Student: What is the target, and where does the binder sit on it?

Tutor: It is a fibroblast growth factor from an amniote. The starting binder, an 80-residue pair of helices, lies along the target's N-terminal helix and reaches a patch on its folded body. Every structure and outcome here is computed, with nothing measured.

Student: Here are the sequences.

Target: MRHRLWLGLAWLLLARAPGAAGNPNTPRRPRSYPHLEGDVRWRRLFSSTHFFLRVDPSGQVQGTRWRHGQDSVIEIRSVLVGTVVIKAVYSGFYVAMNRWGRLYGSRVYTVDCRFQERIEENGYNTYASLRWRHRGRPMFLALDGRGSPRRGSRTRRHHLSTHFLSVLLS

Starting binder: SERQHLEIMLNRVEQEQRSDRRDFRYVMRLFRRLLRKHAGSREARRYFLRAMRLVTRGFRANMRELEQKRQWLIRQIRAA

This is the structural model for those sequences.
């Protein structure tokens, strides 16, 4: 869940207030509007294939069964509604996917780092590349049954390898 | 160093807590002003009171997340 959603809700409720029609200058000056960006959560992402997502010190995206590893603590930041950026907290690498569906760690924030986050019907989250598709189909962040990153071109929304639980830090 | 990196992250979390508290106080002041201006309307008062309740719940959830993050960082700094 995103930080600062409460603030966006506050502005929405203020804009839709009863009697707001009697105040035609209701849009507030930009310096009065709070930022809607900056929703930041620190979590571990646990795949339905039973691996925690990690980015190792060399920047490789992998899975691990070790629930207490520092490399699996990730920051999920909302940059737009439904759009997140995923960053390994200790190493500083962004999780990224290139146009061929290869997952990698990036030191630099780019369009490759943007994912569409959805909550699926089973309660798990999926993360599709915002920029890149394969033959018109979305490409997903995925860890296979061995804990290795799966190429995005081989992913589907309903595959267990693309489903993650957002786990609180312990 | 790892400790220095953790301390930078802790400072950023604490700055975000302060900023969020400031924004919350500002927004609640606006709701209270509107509640006062529409004191003669039962429907408007009900709307603003409900709005304040919803925003407060969201703010508190946000602050719990930040406090969890803050405490986790403090533990990591002590272990470093």
């Amino acid at each position: 869940m995103r930080h600062r959603l409460w603030l966006g809700l506050a502005w929405l409720l203020l804009a839709r207030a009863p009697g707001a029609a009697g105040n035609p200058n209701t849009p507030r000056r930009p310096r009065s509007y709070p930022h809607l960006e900056g929703d930041v959560r620190w979590r571990r992402l646990f795949s339905s294939t039973h691996f925690f997502l990690r980015v190792d010190p060399s920047g490789q995206v992998q899975g691990t069964r070790w629930r207490h590893g520092q490399d699996s603590v990730i920051e999920i930041r909302s940059v737009l509604v439904g759009t997140v950026v995923i960053k390994a907290v200790y190493s500083g690498f962004y999780v990224a996917m290139n146009r061929w569906g290869r997952l990698y760690g990036s030191r630099v924030y780019t369009v490759d780092c943007r994912f569409q986050e959805r909550i699926e019907e089973n309660g798990y989250n999926t993360y599709a590349s915002l920029r890149w598709r394969h033959r018109g189909r979305p490409m997903f962040l995925a860890l296979d049954g061995r804990g290795s990153p799966r190429r995005g071109s081989r992913t589907r929304r309903h595959h267990l390898s693309t489903h993650f639980l957002s786990v609180l830090l312990s | 160093s790892e400790r220095q990196h953790l301390e930078i992250m802790l400072n950023r979390v604490e700055q975000e807590q302060r900023s969020d508290r400031r924004d919350f106080r500002y927004v609640m002041r606006l709701f209270r002003r509107l509640l006062r201006k529409h004191a003669g309307s039962r429907e408007a008062r009900r709307y603003f009171l409900r709005a304040m309740r919803l925003v407060t719940r969201g703010f508190r959830a946000n602050m719990r997340e930040l406090e969890q993050k803050r405490q986790w960082l403090i533990r990591q700094i002590r272990a470093a």

Each mutant alters the best binder so far, the reference. What does V55A do? The valine, in the binder's second helix, rests against target W6 and A10.

Tutor: It is predicted to be damaging, and the model can no longer place the binder reliably. Alanine probably leaves a gap against the target helix.

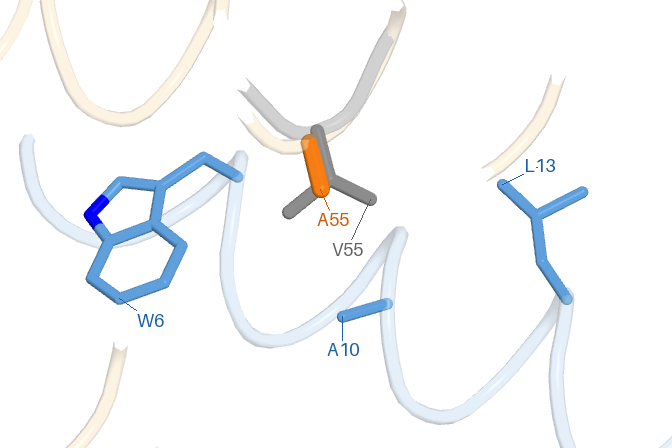
V55A laid onto the earlier pose near target W6, A10 and L13, with the old side chain gray, the new one orange and target residues blue. Only one of the repeated predictions is pictured each time, with dashes for its possible hydrogen bonds; a bond that most other predictions lack is treated as absent in the text.

Student: And F31V, in the first helix? That ring touches target A10, L13 and L14.

Tutor: This mutant is less likely to bind, by the model, and its placement is uncertain. Valine is hydrophobic too, but presumably too short to span that surface.

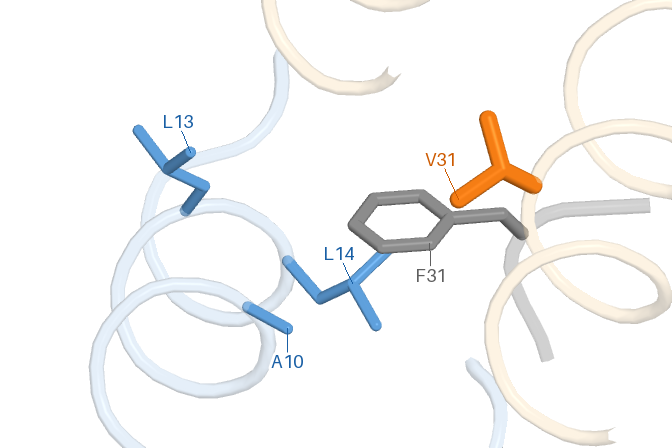
F31V with target A10, L13 and L14.

Student: What about A51P, where the second helix meets target L13?

Tutor: It scores below the reference, again without a dependable pose. Proline lacks the backbone hydrogen that a helix needs, so it may distort the binding face.

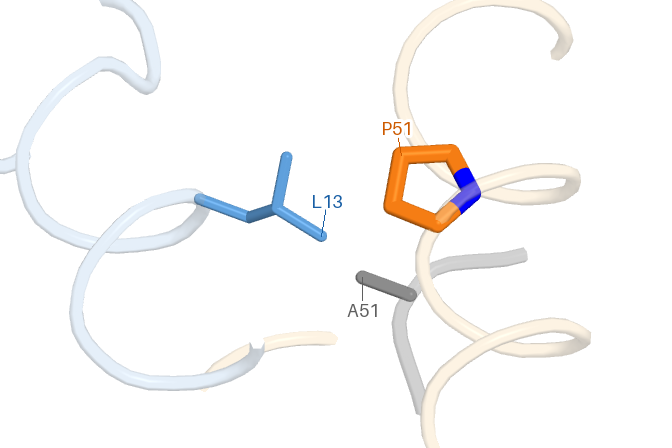
A51P beside target L13.

Student: A44I/N62H changes two second-helix residues. A44 grazes target P18, and N62 lies against target W6.

Tutor: The pair is predicted to be harmless, with no clear gain. Isoleucine meets P18 more fully and histidine stays on W6, while binder D20 and V55 lose touch with W6. These changes may offset each other.

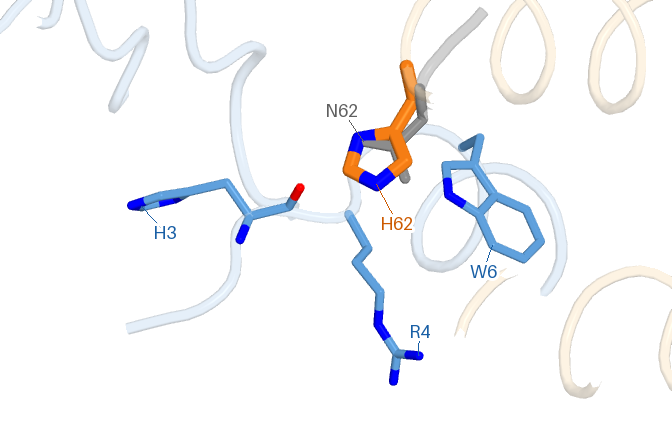
N62H near target H3, R4 and W6.

Student: What of G58A/N62L? G58 hardly reaches target W6, the ring that N62 touches.

Tutor: This is predicted to boost binding greatly, and becomes the reference. Both new side chains contact W6, and the pose shifts: the first helix leaves target V89 and Y90, with binder E7 reaching target L165 and V167 and binder I8 reaching target G123. Alanine favors a helix more than glycine, and both substitutions add nonpolar surface by the tryptophan. Either could be responsible.

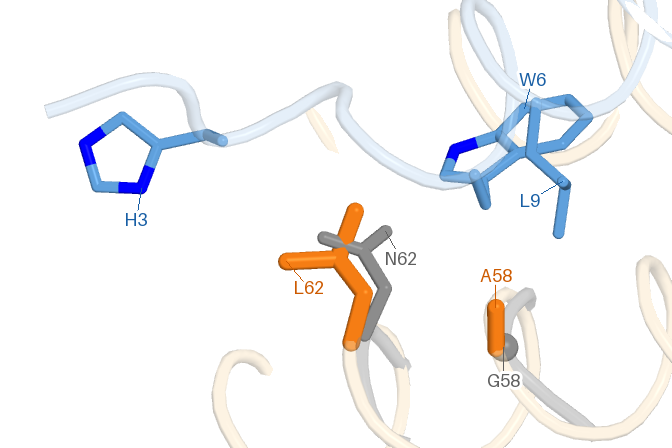
G58A/N62L with target H3, W6 and L9, the old binder laid onto the new pose.

Student: How does Q4I/I8V fare? In this pose Q4 touches target L165, and I8 touches target G123, Y124 and L165.

Tutor: It scores above the reference, so both substitutions carry forward. Valine keeps the same partners, while the new isoleucine only skims target F46, Y124 and L165. A less polar residue at 4 or a smaller one at 8 may fit better, but the contacts don't settle it.

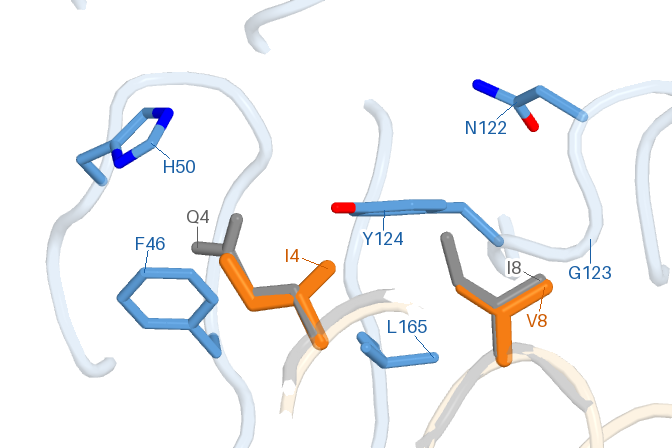
Q4I/I8V among target F46, H50, N122, G123, Y124 and L165.

Student: Take Q15R/F24M, both in the first helix. Q15 lies on target I119, and F24 on target W6.

Tutor: The model makes this mutant far less likely to bind. Yet arginine keeps I119 and adds a salt bridge to target E117, and methionine still touches W6. Losing the aromatic ring may be costly, or arginine may crowd a region already rich in positive charge. A new salt bridge doesn't guarantee a better design.

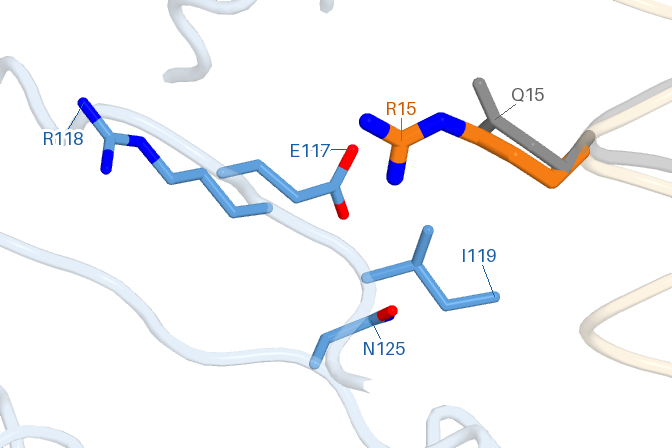
Q15R near target E117, R118, I119 and N125.

Student: And E7P? The glutamate lies along target L165, V167 and L168, hydrogen bonding to the backbone of L168.

Tutor: It is predicted to be very harmful. Proline retains only L165, and binder R3 and I77 also lose target L168. It probably disturbs the first helix where it meets the target's C-terminal stretch.

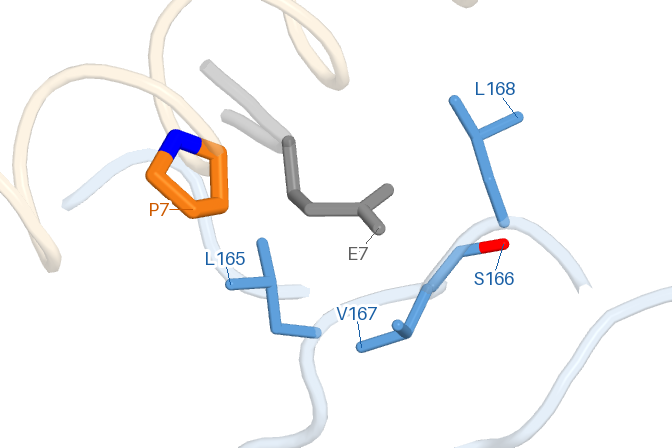
E7P beside target L165, S166, V167 and L168.

Student: What happens with D20L/F24W? D20 forms a salt bridge with target R4, and F24 touches target W6.

Tutor: Predicted binding diminishes. Leucine trades the salt bridge for contact with target H3 and W6. The tryptophan stays against W6, but binder A58 loses that contact. Both the missing charge and the bulkier ring are plausible causes.

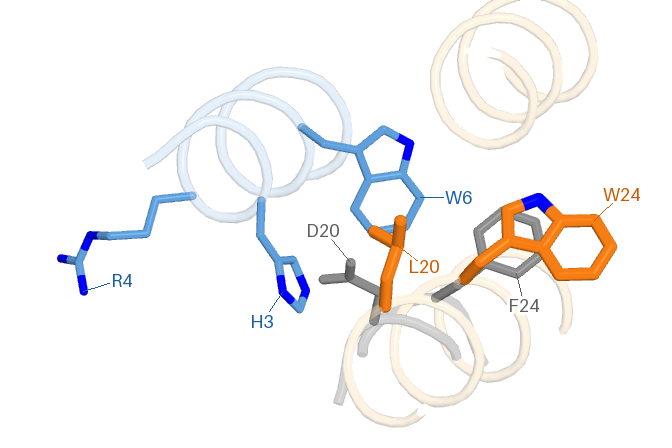
D20L/F24W with target H3, R4 and W6.

Student: D20P/A51I replaces that aspartate too, along with the alanine facing target L13.

Tutor: It scores below the reference. Proline touches target H3 and W6 with no salt bridge. Isoleucine keeps L13, but binder Y47 loses its side-chain contact there, and binder L30 and V55 lose target W11 and L9. The larger residue may wedge the helices apart, though proline could equally be responsible.

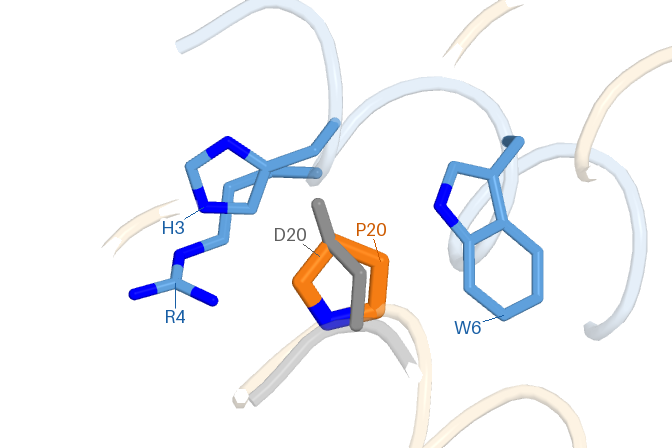
D20P near target H3, R4 and W6.

Student: What about L62A, at the leucine lying against target W6?

Tutor: It is predicted to be advantageous and becomes the reference. Alanine touches target H3 instead, and binder D20 regains W6. A small side chain may let the tip of the target helix settle closer. The earlier gain evidently doesn't need leucine to persist.

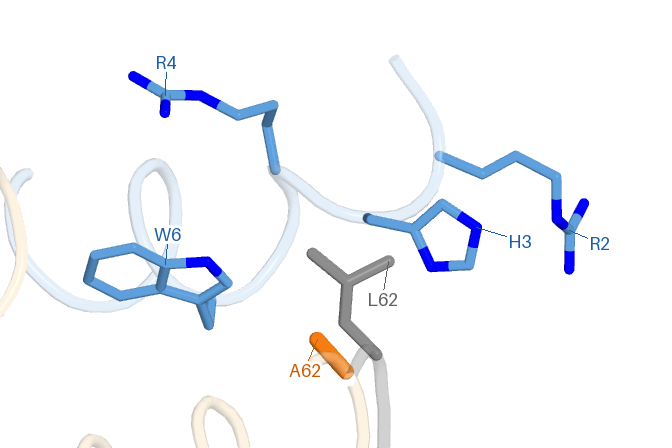
L62A with target R2, H3, R4 and W6.

Student: And E16Q? This first-helix glutamate only brushes target M1 and H3.

Tutor: It is predicted to be tolerated, scoring about level, so the reference stays. Glutamine sits more fully against H3, while binder Y26 loses target W11. The charge at this edge seems unimportant.

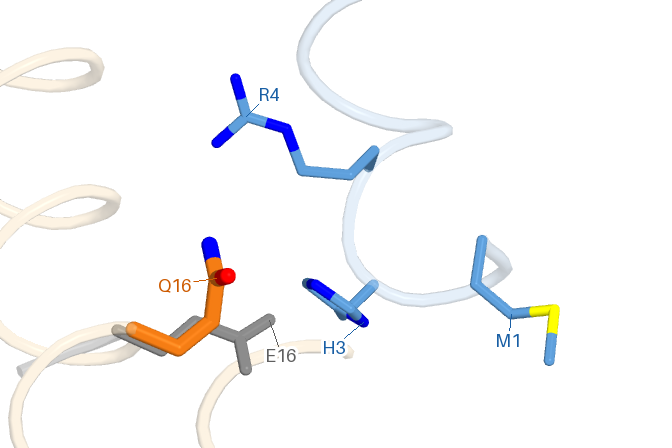
E16Q near target M1, H3 and R4.

Student: H38N comes late in the first helix, where histidine has faint contact with target P18 and G19.

Tutor: The prediction is essentially unchanged. Asparagine just grazes P18, so neither residue probably contributes much.

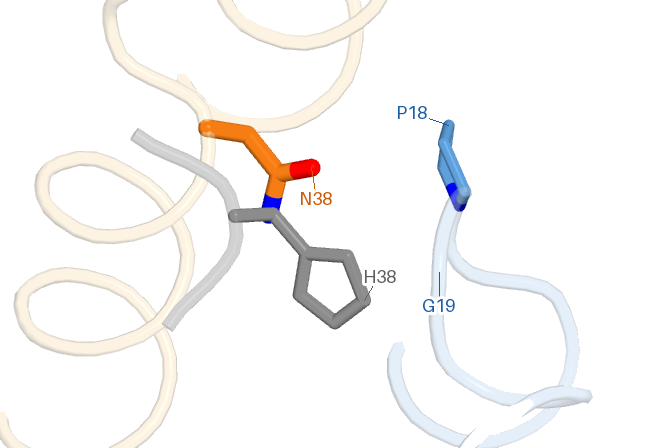
H38N beside target P18 and G19.

Student: How about E7M/L30Q? E7 touches target L165 and V167 and bonds to the backbone of L168. L30 lies on target W11 and L14.

Tutor: Together they are predicted to be harmless. Methionine keeps L165 and V167 without the hydrogen bond, and glutamine keeps L14 while swapping W11 for target P27. That bond looks dispensable, which fits the idea that proline at 7 disturbs the helix itself.

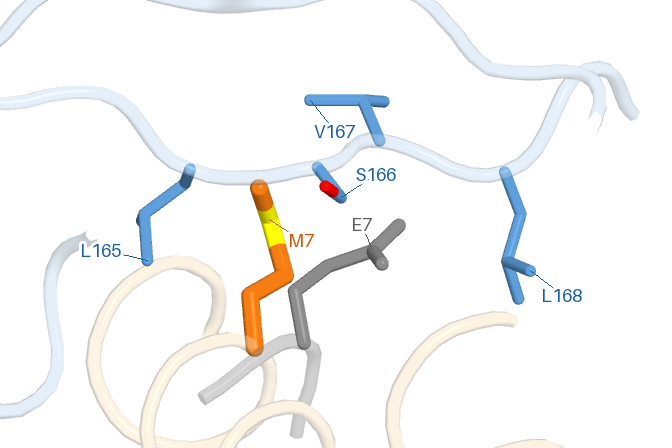
E7M with target L165, S166, V167 and L168.

Student: And Q15H/E16Q, with Q15 on target I119 and E16 at the fringe of target M1 and H3?

Tutor: This mutant is about as likely to bind as the reference, by the model. Histidine holds I119, glutamine skims target R4, and binder A44 and F48 gain target P18. These rim contacts apparently add little.

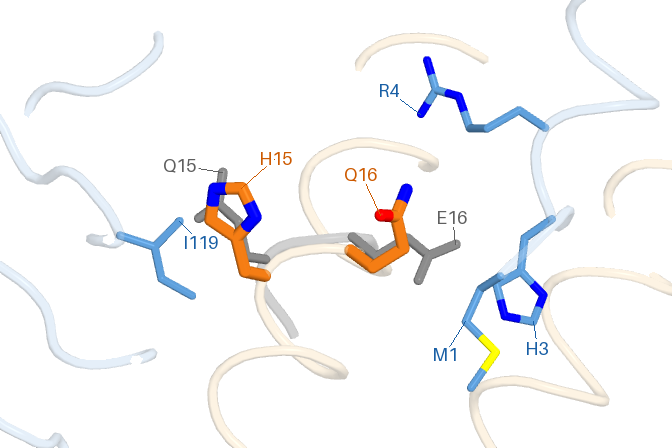
Q15H/E16Q with target M1, H3, R4 and I119.

Student: Q15H/S19L pairs the same substitution at target I119 with one at a serine that scarcely reaches target R4.

Tutor: It scores level with the reference. Histidine again touches I119, and leucine remains marginal to R4, so its extra hydrophobic surface probably finds little to cover.

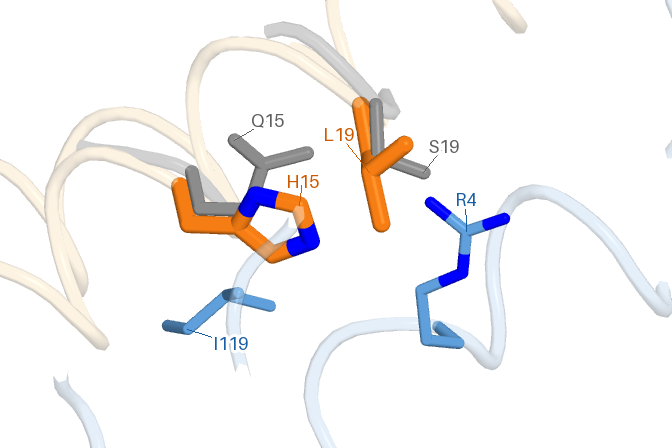
Q15H/S19L near target R4 and I119.

Student: What does E7M/M9E do? E7 has its contacts with target L165, V167 and L168, while M9 has no consistent partner.

Tutor: Predicted binding hardly moves. The new methionine touches only L165, binder I77 loses target L168, and the glutamate at 9 also finds no steady partner. Position 7 seems to accept either long, helix-friendly side chain.

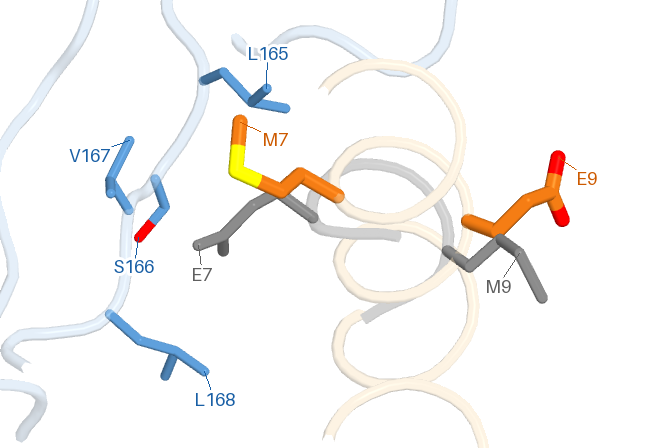
E7M/M9E with target L165, S166, V167 and L168.

Student: And Q15H alone, at the glutamine on target I119?

Tutor: It is predicted to be tolerated, without benefit. Histidine keeps I119, suggesting that either medium-sized polar residue can cover it.

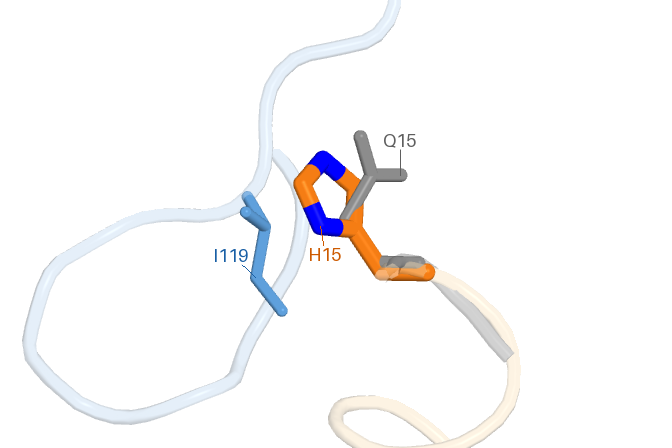
Q15H beside target I119.

Student: Which design comes out best overall?

Tutor: The one carrying Q4I/I8V/G58A/N62A relative to the start. It is far more likely to bind, by the model, and its interface is predicted with confidence.

Final binder: SERIHLEVMLNRVEQEQRSDRRDFRYVMRLFRRLLRKHAGSREARRYFLRAMRLVTRAFRAAMRELEQKRQWLIRQIRAA

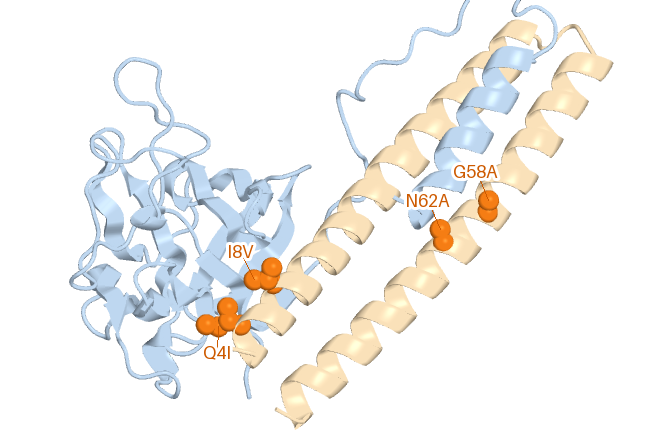
The final complex, with the target pale blue, the binder pale orange and side chains that differ from the start as orange spheres.

Student: So what does this target want from a binder?

Tutor: The predictions favor a close-fitting hydrophobic face along the target's N-terminal helix. Binder F24, V55, A58 and F59 surround target W6, while binder V27, F31, Y47 and A51 cover target A10, L13 and L14. Size matters: the large ring at 31 and valine at 55 are favored over smaller residues, but alanine is favored over leucine at 62. Alanine at 51 and 58, phenylalanine at 24 and the aspartate at 20 that pairs with target R4 look worth keeping, though that evidence comes mostly from paired substitutions.

On the target's folded body, the favored design sets a small hydrophobic residue at 8 against target G123, Y124 and L165, a long side chain at 7 along target L165 and V167, and a medium polar one at 15 on target I119. Binder N11 hydrogen bonds to target G123 and N125, and binder E14 pairs with target R43, although neither is varied here. Binder positions 9, 16, 19 and 38 appear permissive.

The predictions argue against proline in the binding helices, against shrinking 31 or 55, and against accepting a new contact as progress when it comes with changes to the fit around target W6.